Reading a nanobody interface through its substitutions

A lysine projects from a helical face of the target, an anti-sigma factor antagonist from Micrococcales, with hydrophobic side chains and arginines nearby.

Target sequence: MNLDVSTREVGDVTVVAIAGEVDVFSAPALRDEMNRVIAEGRTRLVADLTDVPFLDSTGLGVLVGRLKAVRQQQGELRLVIASDRLLRNFSITGLDKVFRIYPTADKALADLS

Starting nanobody: QVQLVQSGGGLVQAGGSLRLSCAASVRISSLLSIGWYRQAPGKQRELVADIILGDYYNYADSGKGRFTISRDNAKNTVYLQMNRLKPEDTAVYYCHAMYYSGGWKDAWGQGTQVTVSS

In silico complex, binder last:
Amino acid sequence: MNLDVSTREVGDVTVVAIAGEVDVFSAPALRDEMNRVIAEGRTRLVADLTDVPFLDSTGLGVLVGRLKAVRQQQGELRLVIASDRLLRNFSITGLDKVFRIYPTADKALADLS
Amino acid sequence: QVQLVQSGGGLVQAGGSLRLSCAASVRISSLLSIGWYRQAPGKQRELVADIILGDYYNYADSGKGRFTISRDNAKNTVYLQMNRLKPEDTAVYYCHAMYYSGGWKDAWGQGTQVTVSS
Repeated sequence: MNLDVSTREVGDVTVVAIAGEVDVFSAPALRDEMNRVIAEGRTRLVADLTDVPFLDSTGLGVLVGRLKAVRQQQGELRLVIASDRLLRNFSITGLDKVFRIYPTADKALADLS
Repeated sequence: QVQLVQSGGGLVQAGGSLRLSCAASVRISSLLSIGWYRQAPGKQRELVADIILGDYYNYADSGKGRFTISRDNAKNTVYLQMNRLKPEDTAVYYCHAMYYSGGWKDAWGQGTQVTVSS
């Protein structure tokens, strides 16, 4: 498994830290962990992609699907992206307009109330 | 604004099949997602299946292996094929689309009743 997905809790916010490539083979692991977190009633989320060097269309689909899931429960999903390469991927697809994107987890957490 | 017009639904015996249709007023490719939710009496609306970014097919566990979402881009239409129906599939089924237009927008179809008798 090239993907490591871990969680930590900061108050009522859950930070989902992702490390490794997200593609058709690894994306189910990300989806399943985020589903578990949401099923536990944790719907204020930060997905930290700082250590993700590559994210394909399957990975983007997982993130949009999880955004939809939390919005249905009046929650939110914010992203941490520091890589210019990954930010370009979001810009090309228009998903930089979809997600609130922060350069660090601290900034994403500070903007949550 | 995006309009969604549903057709299909009705009464069917357990083990039977139904196909739901949803015609969108815009190209499917212009939507962030399009798919199906359902709501049984006394329950919250739940995802059944959707197509995200025109490419990622997403299914809820409840219909896994029995339900298939598909599309006809020429008709701006998505379909939900429901096989081996069970009484617990009884619900109002709603087509839903999500899109960006100066902010996030949701469009919902009018709903169609699916009733599965035992």

Numbering is sequential along each chain, not by an antibody scheme. Every structure and outcome here is computed, with no measured affinity behind it.

That lysine, the target's K68, initially forms a salt bridge with binder D50 and a hydrogen bond with binder S33. Binder L32, I52, L53 and Y56 cover the neighbouring surface, while CDR3 reaches the target's R71, K97 and V98. Each trial is compared with the parent, the best design so far.

Q: What do D50Y and D55L do in CDR2?

A: They are predicted to diminish binding greatly, and no reliable pose emerges. Neither replacement is charged, so the salt bridge to target K68 cannot form, and leucine cannot supply D55's hydrogen bond to target S57. Either loss could matter.

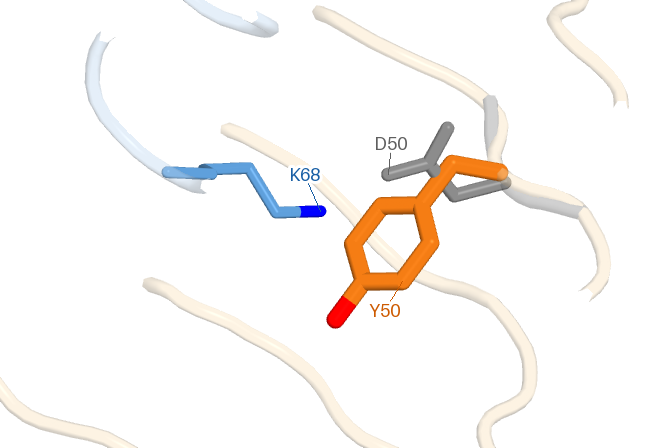
D50Y beside target K68, with the variant laid onto the parent's pose and, as in all close-ups, the old side chain gray, the new orange and the target blue. The close-ups each come from a single predicted structure, whose polar contacts are dashed; the text counts only contacts that most of the models share.

Q: How does L53I, also in CDR2, compare?

A: This variant is expected to be a weaker binder. Leucine touches target L60 and L95, whereas isoleucine keeps only L60. Branching nearer the backbone probably fits this hydrophobic patch less well.

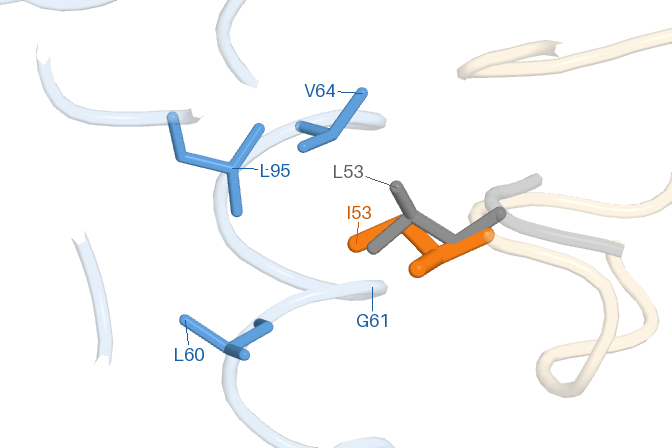
L53I with target L60, G61, V64 and L95.

Q: What about K105G in CDR3?

A: A large boost in binding is predicted, making this the parent. Neither residue holds a steady target contact. Elsewhere, framework Y37 gains target K68, L32 leaves target V64, and W104 loses its hydrogen bond to the backbone of target V98. These shifts do not explain the gain, though glycine may relax the loop or remove unwelcome positive charge.

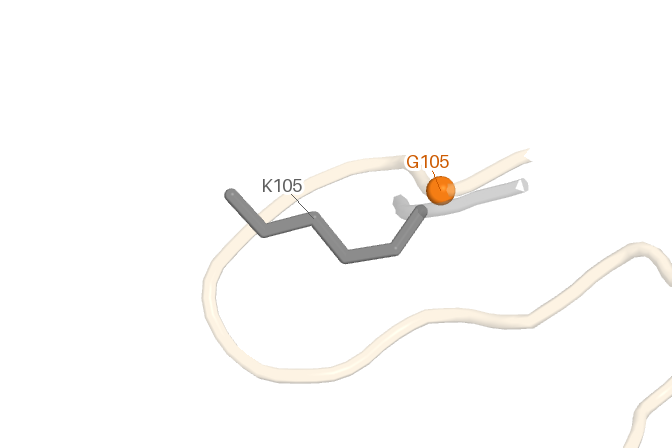
K105G, with no target residue close enough to draw.

Q: What follows from I52V, L53M and Y56L together in CDR2?

A: A much weaker binder is expected. V52 still meets target G61 and V64, and M53 retains target L60, V64 and L95. L56 keeps target G61 but loses V62, which suggests that tyrosine's broad ring covers this helix better, although no substitution is isolated.

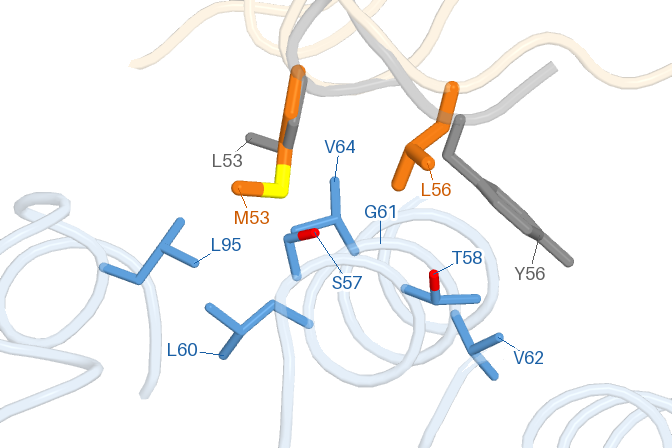
L53M and Y56L among target residues including L60, G61, V62, V64 and L95.

Q: How do D55S and N58D in CDR2 fare with W104Y in CDR3?

A: The combination is predicted to boost binding and becomes the parent. N58 only grazes target R66, but D58 forms salt bridges with target R31 and R66, a plausible though unisolated source of the gain. Position 55 has no steady contact before or after. Y104 keeps target R71 while giving up L67 and V98. Binder Y59 gains a backbone hydrogen bond to target R31 and W108 reaches target Q72, while M98 and D106 let go of target R71.

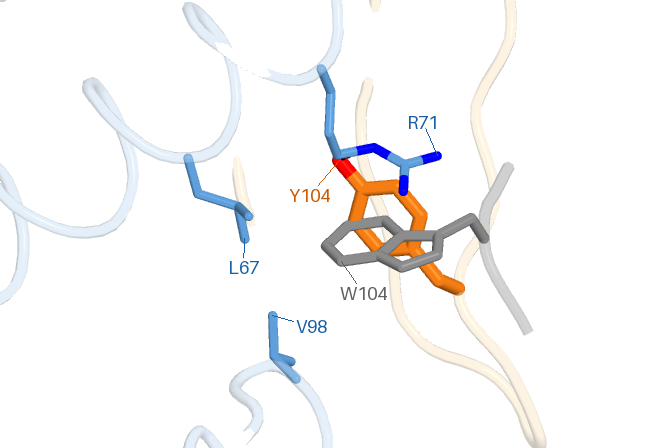
W104Y with target L67, R71 and V98.

Q: What happens with D50L, Y100R and Y104T?

A: Predicted binding falls sharply. L50 touches target K68 without pairing with its charge, and S33's hydrogen bond to that lysine disappears too. In CDR3, R100 trades contact with target K97 and V98 for a hydrogen bond to the backbone of target T93, and T104 shifts from target R71 to V98. Leaving the lysine without its polar partners may be costly.

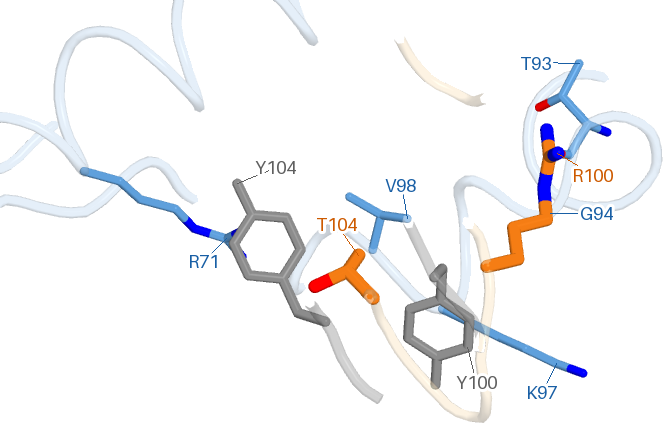
Y104T and Y100R near target R71, T93, G94, K97 and V98.

Q: What is the effect of L32F in CDR1?

A: Binding is predicted to stay about the same, so the parent stands. The ring adds target G94 and L95 to leucine's contact with V98, but Y100 loses target V98 and W108 loses target Q72. The gains and losses may cancel.

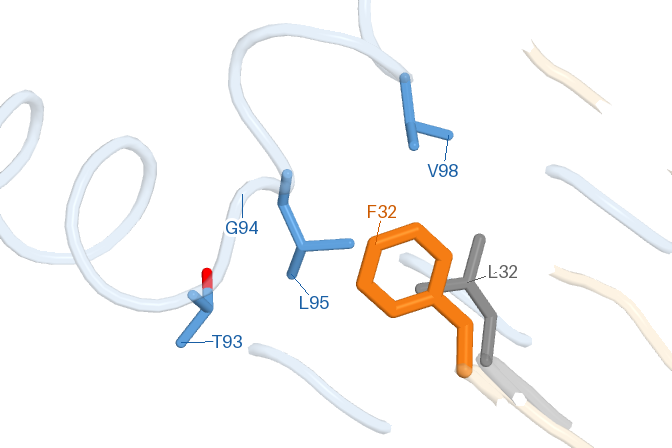
L32F with target T93, G94, L95 and V98.

Q: And L32I with S33R in the same loop?

A: This pair is expected to give a far weaker binder, with no dependable pose. In the parent, L32 touches target V98 and little S33 hydrogen-bonds to target K68. Arginine could crowd and repel that lysine, though isoleucine may also contribute.

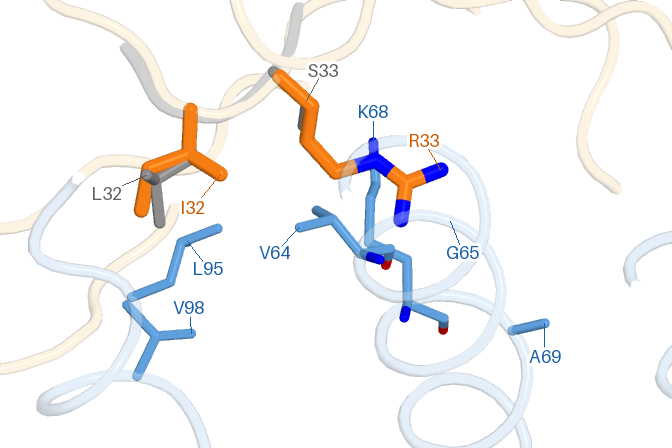
S33R and L32I laid onto the parent's pose, near target V64, K68, L95 and V98.

Q: Where do Y56R, D58K and Y59K in CDR2 lead?

A: They are predicted to diminish binding severely, and the pose is uncertain. The parent's Y56 lies against target T58, G61 and V62, while D58 and the Y59 backbone engage the target's arginines. Adding positive charges here probably turns attraction into repulsion.

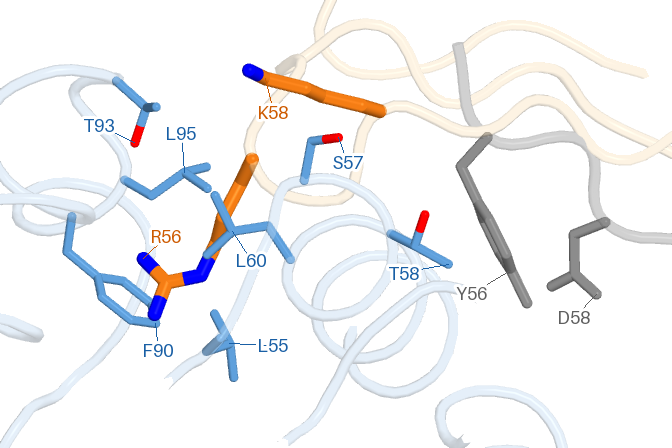
Y56R and D58K laid onto the parent's pose, with target residues including S57, T58 and L60.

Q: What if Y56R comes with D58G and Y104F?

A: The result is expected to be a much weaker binder. R56 keeps target G61 but sits near the like charge of target R31. Glycine forfeits D58's salt bridges, and the S33 and Y59 hydrogen bonds vanish. F104 adds target L67 and V98, and D106 regains target R71, apparently without compensating.

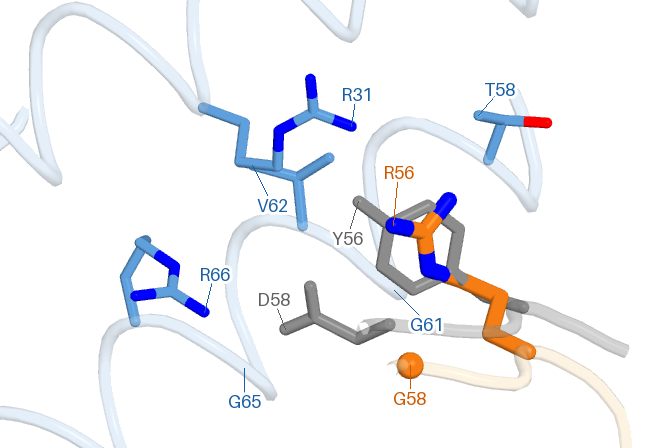
Y56R and D58G with target R31, T58, G61, V62, G65 and R66.

Q: What comes of D50F, L53F and Y104G?

A: Predicted binding drops steeply. F50 rests against target K68 without a salt bridge, F53 adds target G61 to leucine's contacts, and G104 leaves target R71. Y100 loses target K97 and V98, while framework Y37 and R45 gain hydrogen bonds to the target. The extra contacts may not repay the lost charge pairing.

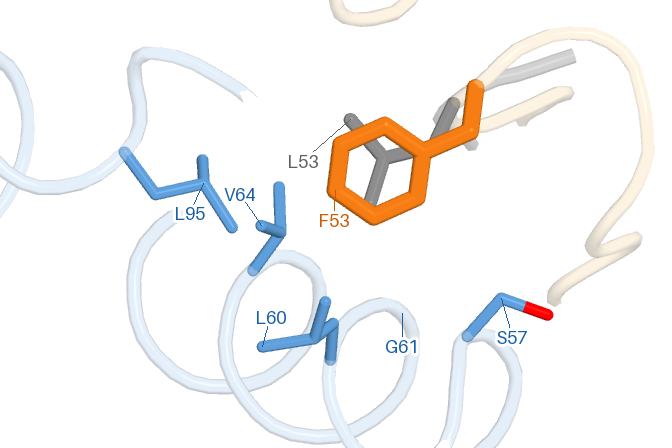
L53F with target S57, L60, G61, V64 and L95.

Q: How does D58L perform with H96R and Y100D in CDR3?

A: These are predicted to diminish binding greatly, and the nanobody docks differently. L58 leaves target R31 and R66 for G94 and K97, while D100 leaves target K97 and V98 to pair with R66. Position 96 goes from brushing target K68 to brushing S57. Relocating the negative charge may encourage the new pose.

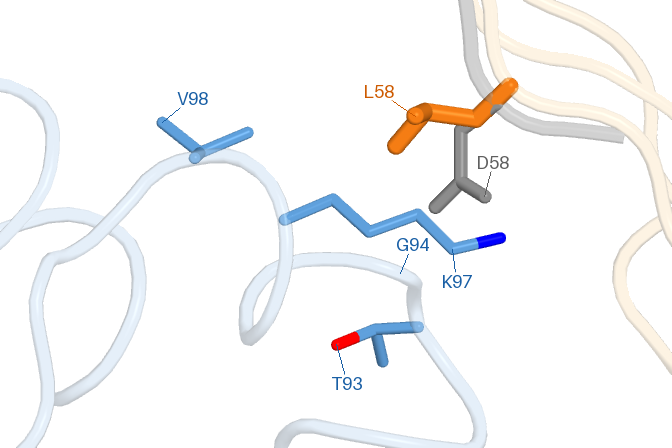
D58L near target T93, G94, K97 and V98, with the old binder laid onto the new pose.

Q: What do we get from D50E, I52M and Y100D?

A: We expect a far weaker binder, with no trustworthy pose. Glutamate keeps the charge that pairs with target K68 but is longer. Methionine reshapes the side chain facing target G61 and V64, and aspartate removes the ring against target K97 and V98. Keeping the charge at position 50 is not enough in this combination.

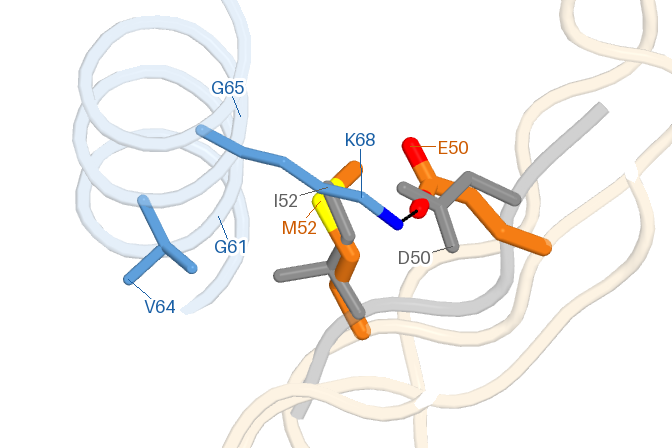
I52M and D50E with target G61, V64, G65 and K68.

Q: What about L32A, Y59R and M98A, one in each CDR?

A: Binding is predicted to suffer heavily, and the model settles on no clear pose. The alanines trim side chains that touch target V98 and K68, respectively. Arginine at 59 adds positive charge where the parent's backbone meets target R31. Lost packing and repulsion are both plausible.

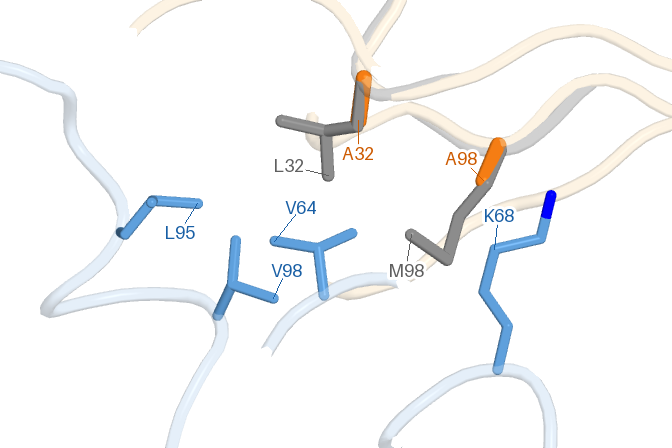
L32A and M98A laid onto the parent's pose, near target V64, K68, L95 and V98.

Q: And Y59R with S33P and Y104A?

A: A much weaker binder is expected, again without a convincing pose. Proline lacks the hydroxyl that serine offers target K68 and may distort CDR1, while alanine removes the ring against target R71. Their effects cannot be separated from that of Y59R.

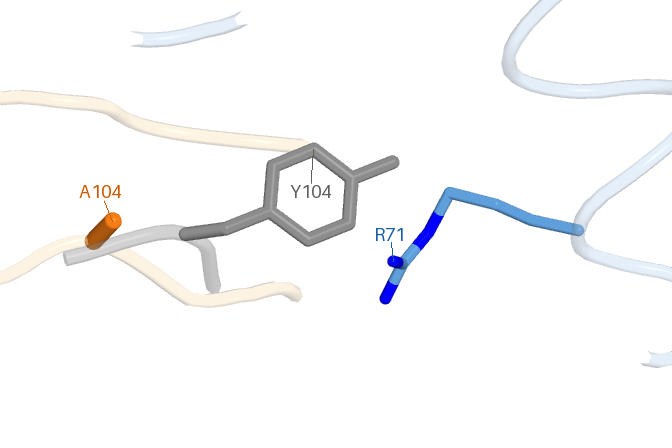
Y104A laid onto the parent's pose beside target R71.

Q: How do I34V in CDR1 and Y104R in CDR3 turn out?

A: This variant is expected to be a stronger binder and replaces the parent. Position 34 has no steady target contact either way, and R104 gives up tyrosine's contact with target R71. L32 regains target V64, while Y100 and W108 lose their contacts. The contacts do not explain the improvement, and neither substitution can claim it alone.

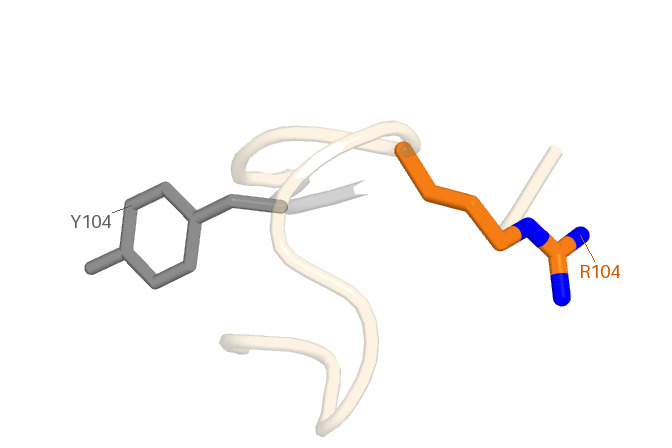
Y104R, with the old binder laid onto the new pose and no target residue close enough to draw.

That design is the overall best, carrying I34V, D55S, N58D, W104R and K105G. It has a confidently modelled interface and is predicted to bind far more strongly than the start.

Final nanobody: QVQLVQSGGGLVQAGGSLRLSCAASVRISSLLSVGWYRQAPGKQRELVADIILGSYYDYADSGKGRFTISRDNAKNTVYLQMNRLKPEDTAVYYCHAMYYSGGRGDAWGQGTQVTVSS

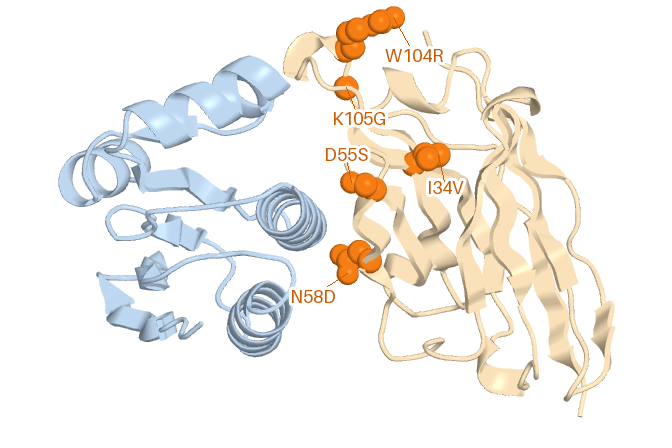
The final complex, with the target pale blue, the binder pale orange and side chains that differ from the start as orange spheres.

What does this target want? The predictions favor short polar partners for its K68, namely binder D50 and S33, with M98 alongside. They favor an acid at binder position 58 facing target R31 and R66, supported by the backbone of Y59. Hydrophobic binder residues cover the remainder: L32 against target V64, L95 and V98, I52 against V64, L53 against L60 and L95, and the Y56 ring across T58, G61 and V62. Phenylalanine is tolerated at 32, glycine is favored at 105, and position 104 need not touch the target.

The predictions argue against isoleucine at 53. With less certainty, because these substitutions come in groups, they also argue against replacing D50, D58 or S33, and against positive charge at 56, 58 or 59, near the target's arginines.